The surface this nanobody covers is mostly helical, with a short loop alongside, and mixes aromatic and aliphatic side chains with acidic ones. It belongs to a WYL domain-containing protein from Bacteroidales. All structures and binding effects described here are computed predictions, and none has been measured.

Target sequence: MYINKLTASERIVIRANEDHKHYLKSLPLHHSQRLIEDYGEYADFELYLSPTYDFIMKLHHIGAMIEVISPASLRKEMKGWISDIYELYKND

Starting nanobody: QVQLVESGGGLVQAGGSLRLSCAASGFSSSARITYWYRQAPGKEREWVAAIFYFGGSTEYADSVKGRFTISRDNAKNTVYLQMNSLKPEDTAVYYCYVEGVRGYWGQGTQVTVSA

Modelled complex:
Amino acid sequence: MYINKLTASERIVIRANEDHKHYLKSLPLHHSQRLIEDYGEYADFELYLSPTYDFIMKLHHIGAMIEVISPASLRKEMKGWISDIYELYKND
Amino acid sequence: QVQLVESGGGLVQAGGSLRLSCAASGFSSSARITYWYRQAPGKEREWVAAIFYFGGSTEYADSVKGRFTISRDNAKNTVYLQMNSLKPEDTAVYYCYVEGVRGYWGQGTQVTVSA
């Protein structure tokens, strides 16, 4: 089965809060990263890549300072990982 | 709760084939890596193969390259190890190990290859 190995790049849009947007401007997550718009309190960036395990973990390490806006499949995956973490602690 | 259900082990003659399955449930994320390991009596557990969810890349130990194929059925949340051209030295308990937010081991399934 070759679904995820077809190397298709996706357009990914992330939103960074005011603090982290400056980090992304100076140290992009990927060479394809471009600023879409800086709204002041946050900024949106686009990237063009095929998400890997390492990329997704990098996003999780940034935490709540960024939000994946699109694609929906990546938003769902971000939510899934967070849900799996929550399950470890939910009965505390 | 996470559950891993391994199946497909058994007794087979040298030159034969078996397909092992590792069915996973209880994960919300697909960002997982599934490994197959094996442990023969009196030996250390050794890595056999891996498959990454994103990109679908696969890796194999030299001792099994060309004979074993790891694959995934995302609809069934199941990873397979197709073992062809089996040899007596492939006799071992085979374990799946799934690494998501944390790692989980299966209970193992016995593969016995007779001459």

Residues are numbered sequentially along each chain, without an antibody numbering scheme. Mutations are always in the nanobody, and each step is compared with the current lead, initially the starting design.

## Step 1: Ser29 and Gly56

Arginine goes in place of Ser29 in CDR1, and alanine in place of Gly56 in CDR2. The starting design has no reliable placement on the target, so neither original residue has known partners. The pair is predicted to bind worse and is dropped. Its placement is also uncertain, leaving no contacts to explain why.

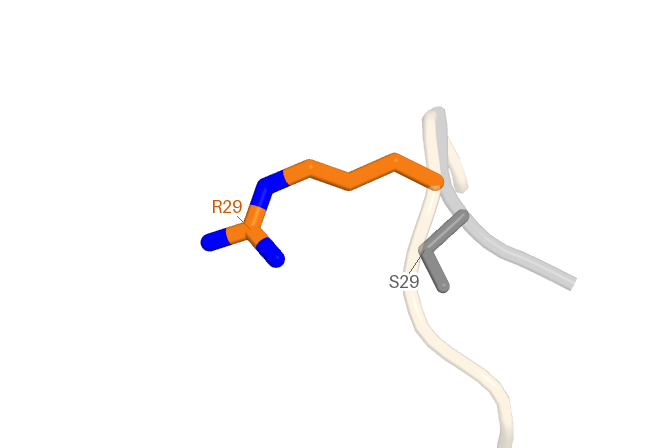
Arginine in place of Ser29, with no target residue near enough to draw; close-ups show old side chains gray, new ones orange and target residues blue. In every panel, a dashed line is a polar contact in that particular model; only those that persist from model to model count as bonds in the text.

## Step 2: Phe27 and Tyr53

Tyrosine in place of Phe27 adds a hydroxyl to CDR1, while glycine in place of the nanobody's Tyr53 removes a ring from CDR2. Predicted affinity decreases, and the binding position stays unresolved. Neither mutation is kept.

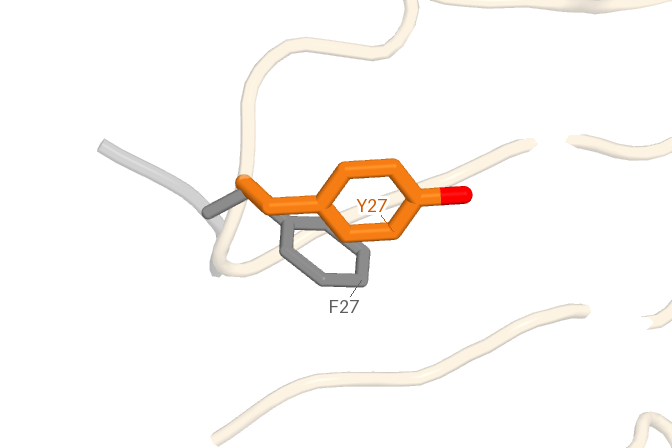
Tyrosine in place of Phe27, with no target residue within drawing range.

## Step 3: Gly56 and Gly100

Two flexible positions gain side chains: isoleucine in place of Gly56, and lysine in place of Gly100 in CDR3. The variant comes out behind in the prediction and is discarded, again without a trustworthy interface to interpret.

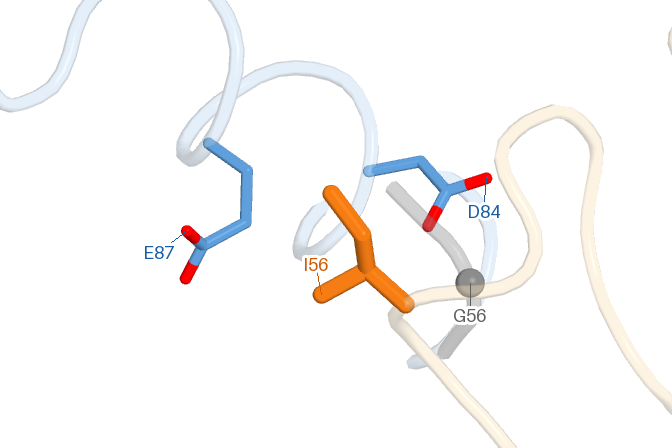
Isoleucine in place of Gly56, with target Asp84 and Glu87.

## Step 4: Ser28 and Phe54

This step puts tyrosine in place of both Ser28 in CDR1 and Phe54 in CDR2. Together they are predicted to weaken binding and are not retained. The nanobody still finds no definite site.

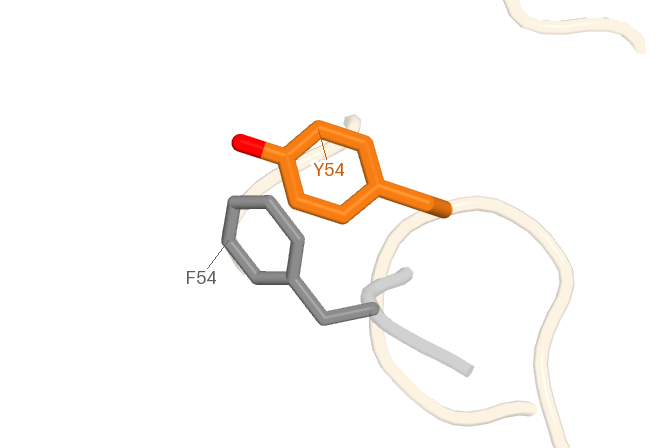
Tyrosine in place of Phe54, with no target residue close by.

## Step 5: Ser28

Leucine in place of Ser28 trades a small polar side chain for a hydrophobic one. Predicted affinity falls, so serine stays. Losing the hydroxyl may matter, but the uncertain placement cannot confirm this.

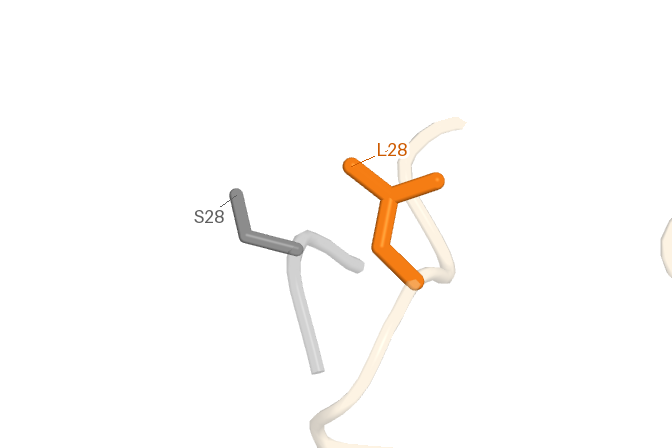
Leucine in place of Ser28, with no target residue near enough to show.

## Step 6: Phe27 and Ser29

CDR1 receives tyrosine in place of Phe27 and glutamate in place of Ser29. This variant is predicted to bind worse, with no dependable contacts to suggest a cause. The starting design remains the current lead.

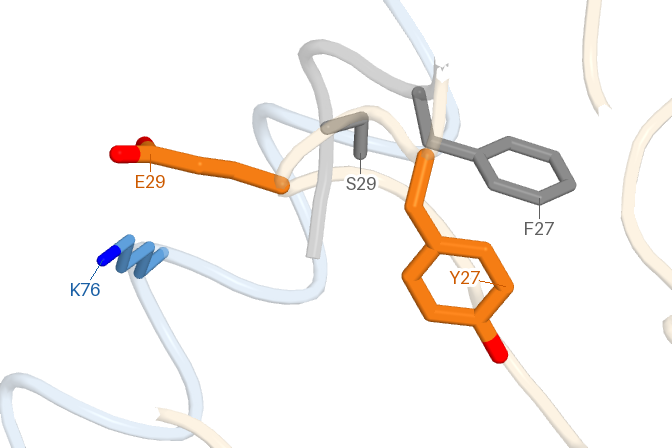
Glutamate in place of Ser29 and tyrosine in place of Phe27, with target Lys76.

## Step 7: Ser30 and Phe54

Aspartate goes in place of Ser30 in CDR1, and glutamine in place of Phe54, neither having established partners. The pair is predicted to strengthen binding and becomes the current lead, now with a well-defined position.

Asp30 makes a backbone hydrogen bond to target Glu77, although their negative charges lie close together. Gln54 rests against target Thr7. Either mutation, or both, could be responsible for the gain.

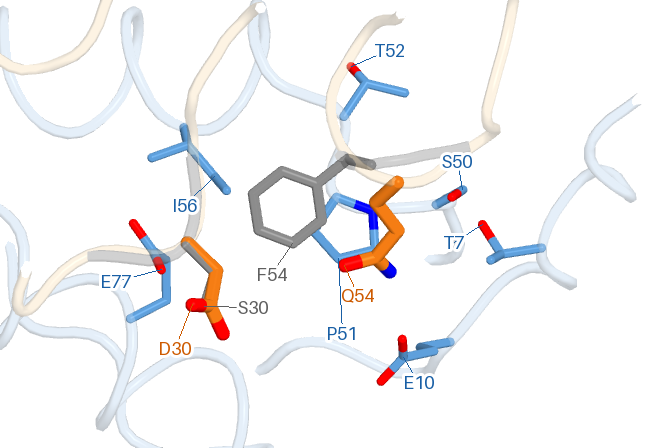
Glutamine in place of Phe54 and aspartate in place of Ser30, with target residues including Thr7, Ser50 and Glu77.

## Step 8: Phe27 and Gly55

Methionine goes in place of Phe27, which grazes target Asp84, and leucine in place of Gly55, a CDR2 residue brushing target Asn4 through Thr7. Predicted affinity drops sharply, and both are discarded. The defined placement is lost, perhaps because leucine crowds the target or because CDR1 needs the phenylalanine for its shape.

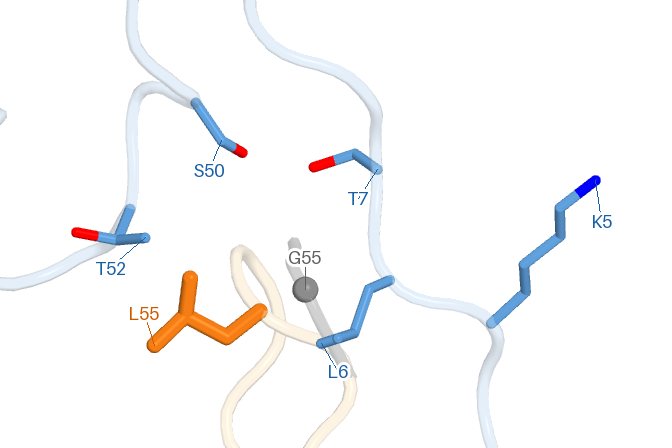
Leucine in place of Gly55, overlaid on the earlier complex with target Lys5, Leu6, Thr7, Ser50 and Thr52.

## Step 9: Gly100

Valine is tried in place of Gly100, which lightly touches target Trp81. It comes out behind in the prediction, so glycine stays.

Valine only skims target Trp81 and Asp84, and the nanobody shifts. Its Ser29 and Ala31 lose their hydrogen bonds to target Glu77, while Ser29 gains one to Asp84, and Asp30 and Arg32 find new packing. The branched side chain may be nudging CDR1 out of a more favorable arrangement.

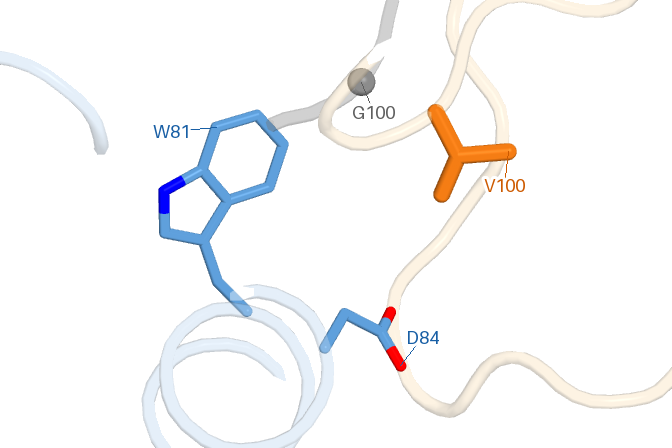
Valine in place of Gly100, with target Trp81 and Asp84.

## Step 10: Gly56

Glutamine goes in place of Gly56, which has only marginal contact with target Asn4. The variant is predicted to bind much worse and is dropped. It no longer settles on the target, an effect that so slight an original contact does not explain.

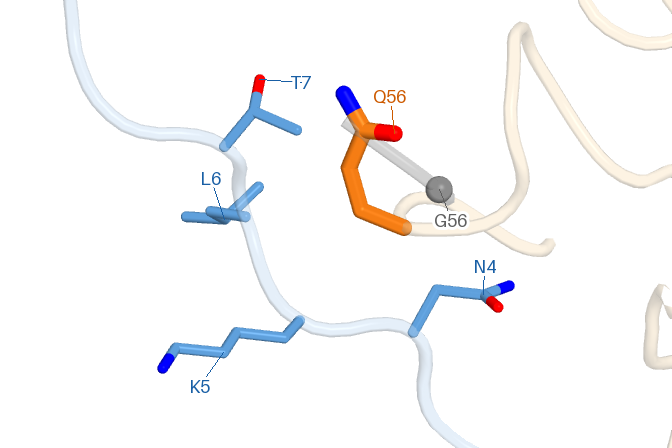
Glutamine in place of Gly56, overlaid on the earlier complex with target Asn4 through Thr7.

## Step 11: Gly56 and Glu99

Glutamine in place of Gly56 returns, joined by histidine in place of Glu99, a CDR3 residue with no consistent target partner. The pair comes out far behind in the prediction and is set aside, its placement uncertain. Glutamine alone did much the same, so histidine provides no rescue, and its own effect is unknown.

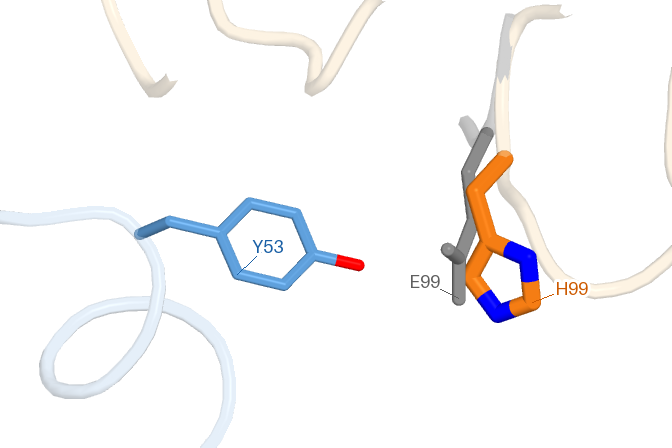
Histidine in place of Glu99, overlaid on the earlier complex with target Tyr53.

## Step 12: Ser29 and Arg102

This step has glycine in place of Ser29 and proline in place of Arg102 in CDR3. Ser29 hydrogen-bonds to target Glu77, lies against Gly80 and Trp81, and has a backbone hydrogen bond to Asp84. Arg102 leans on target Leu88.

The mutations are predicted to weaken binding greatly and are not kept. No reliable interface remains. Both remove contacting side chains and alter backbone flexibility, so either could plausibly be the cause.

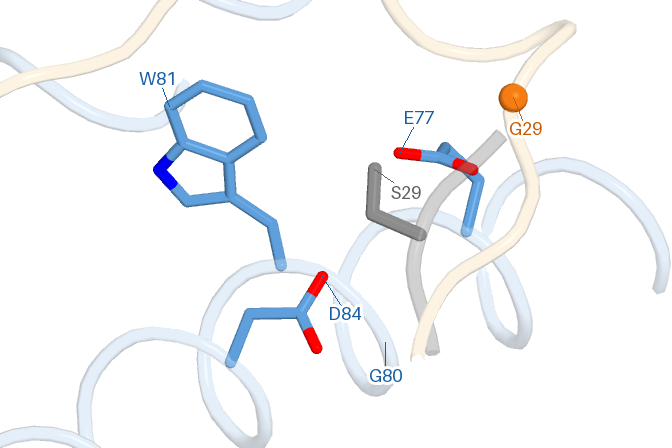
Glycine in place of Ser29, overlaid on the earlier complex with target Glu77, Gly80, Trp81 and Asp84.

## Step 13: Phe52 and Gly100

Glutamate goes in place of Phe52, a CDR2 residue without lasting target contact, and serine in place of Gly100, at the edge of target Trp81. Predicted affinity increases, making this the current lead.

Glu52 hydrogen-bonds to the backbone of target Tyr53, and Ser100 brushes target Tyr53, Trp81 and Asp84. The nanobody's own Tyr53 loses its packing against target Ile56. A carboxylate accepts hydrogen bonds as phenylalanine cannot, which may explain the gain, but serine could also contribute.

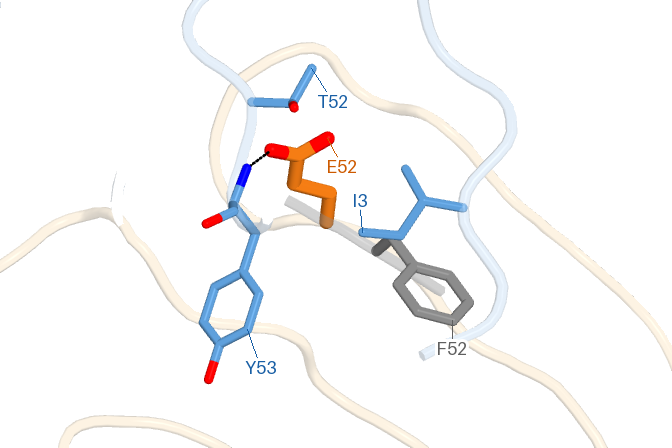
Glutamate in place of Phe52, with target Ile3, Thr52 and Tyr53.

## Step 14: Gly56

Tyrosine goes in place of Gly56, which by now has no persistent target contact. The variant is predicted to bind better and takes over as the current lead.

Tyr56 has no steady partner either, but the nanobody shifts. Its Tyr53 now hydrogen-bonds to the backbone of target Pro51 and nestles against target Tyr53 and Ile56, while its Ala31 leaves target Trp81. The benefit therefore looks indirect. The other substitutions here were made in earlier leads, so the effect may depend on the surrounding sequence as well as the ring.

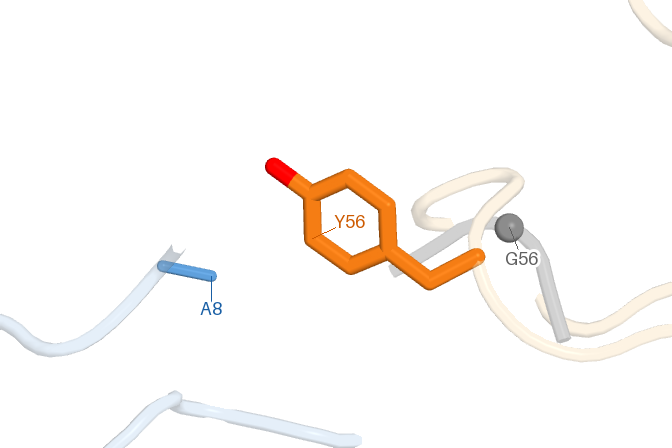
Tyrosine in place of Gly56, with target Ala8.

## Step 15: Asp30 and Tyr104

Arginine goes in place of Asp30, which has a backbone hydrogen bond to the like-charged target Glu77. Isoleucine goes in place of Tyr104, a CDR3 residue grazing target Leu88. Predicted affinity decreases steeply, and the pair is discarded. Although arginine might seem to complement Glu77, the defined placement disappears, and the two mutations' effects cannot be separated.

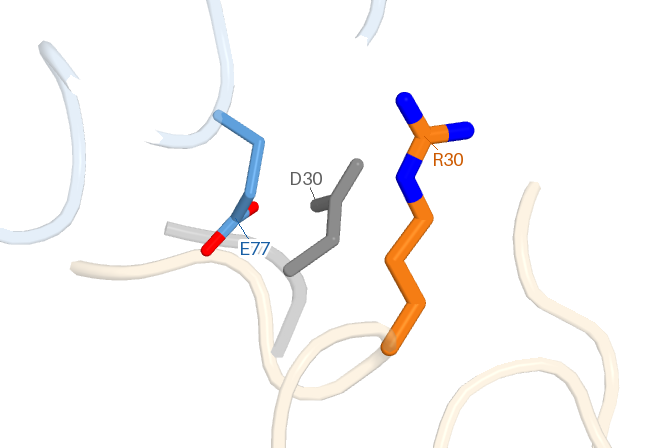
Arginine in place of Asp30, overlaid on the earlier complex with target Glu77.

## Step 16: Asp30

Threonine in place of Asp30 removes the negative charge beside target Glu77. It is predicted to bind far worse, so aspartate stays. Thr30 keeps the backbone hydrogen bond and adds another bond to Glu77, so the contacts do not account for the loss. Aspartate may help shape CDR1.

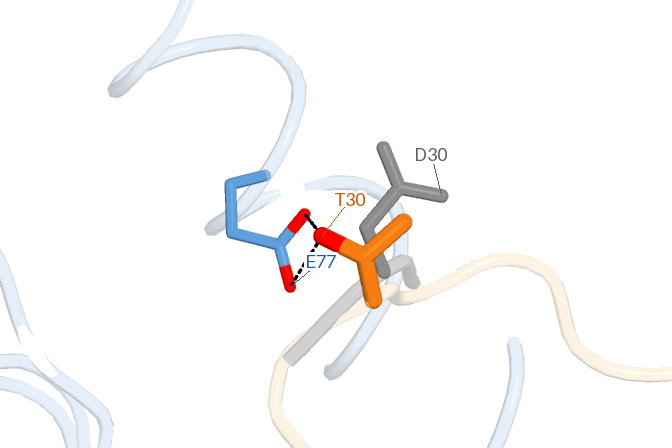
Threonine in place of Asp30, with target Glu77.

## Step 17: Ile33

Histidine goes in place of Ile33, a CDR1 residue lying against target Tyr53. The mutation is predicted to weaken binding and is dropped.

His33 still meets that ring, but the nanobody's Tyr53 loses its hydrogen bond to target Pro51. Nanobody Ala31 trades target Ile56 and Glu77 for Tyr53 and Trp81, and Tyr56 reaches target Leu6. The flat, more polar side chain probably fits less well and unsettles its neighbors.

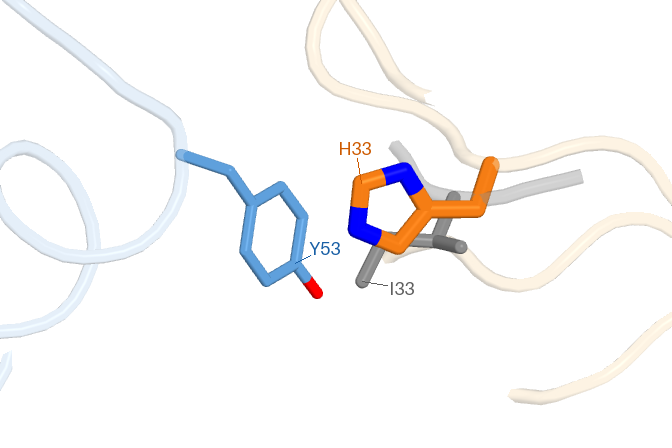
Histidine in place of Ile33, with target Tyr53.

## The final design and its interface

The best design is the lead from step 14, carrying Asp30, Glu52, Gln54, Tyr56 and Ser100. It is predicted to bind far better than the starting nanobody, with a confidently modelled interface.

Final nanobody: QVQLVESGGGLVQAGGSLRLSCAASGFSSDARITYWYRQAPGKEREWVAAIEYQGYSTEYADSVKGRFTISRDNAKNTVYLQMNSLKPEDTAVYYCYVESVRGYWGQGTQVTVSA

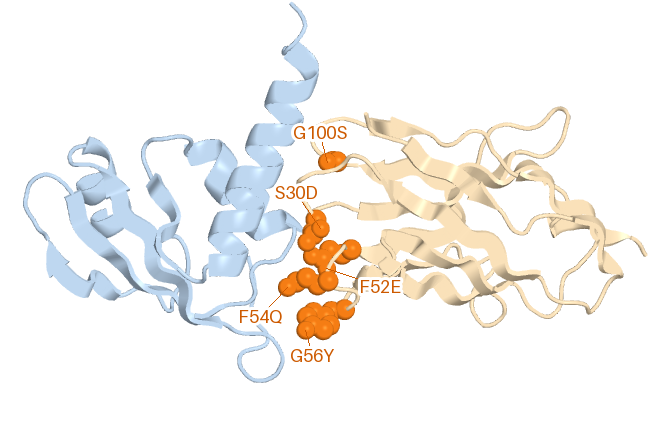
The whole final complex, with the target pale blue, the nanobody pale orange and side chains that differ from the start as orange spheres.

The predictions favor small CDR1 residues along the target helix bearing Glu77 and Asp84. Nanobody Ser28 and Ser29 hydrogen-bond to these acids and lie against Gly80, while Asp30 and Ala31 make backbone hydrogen bonds to Glu77. Aspartate is preferred to threonine at position 30 despite the nearby like charge.

At the target's loop, the modelled interface uses polar CDR2 groups: Gln54 bonds to Ser50, and Glu52 and Tyr53 bond to the backbone of target Tyr53 and Pro51, respectively. Tyrosine at position 56 appears to help indirectly. Nonpolar packing completes the site, with nanobody Ile33 against target Tyr53, nanobody Ala31 and Tyr53 against Ile56, Val101 against Trp81, Asp84 and Ile85, and Arg102 against Leu88.

The predictions disfavor leucine at 28, threonine at 30, histidine at 33, glutamine at 56 and valine at 100, each tried alone in the lead of its time. Paired mutations involving Phe27, Ser29, Gly55, Arg102 or Tyr104 also lower predicted affinity, though they cannot single out a cause.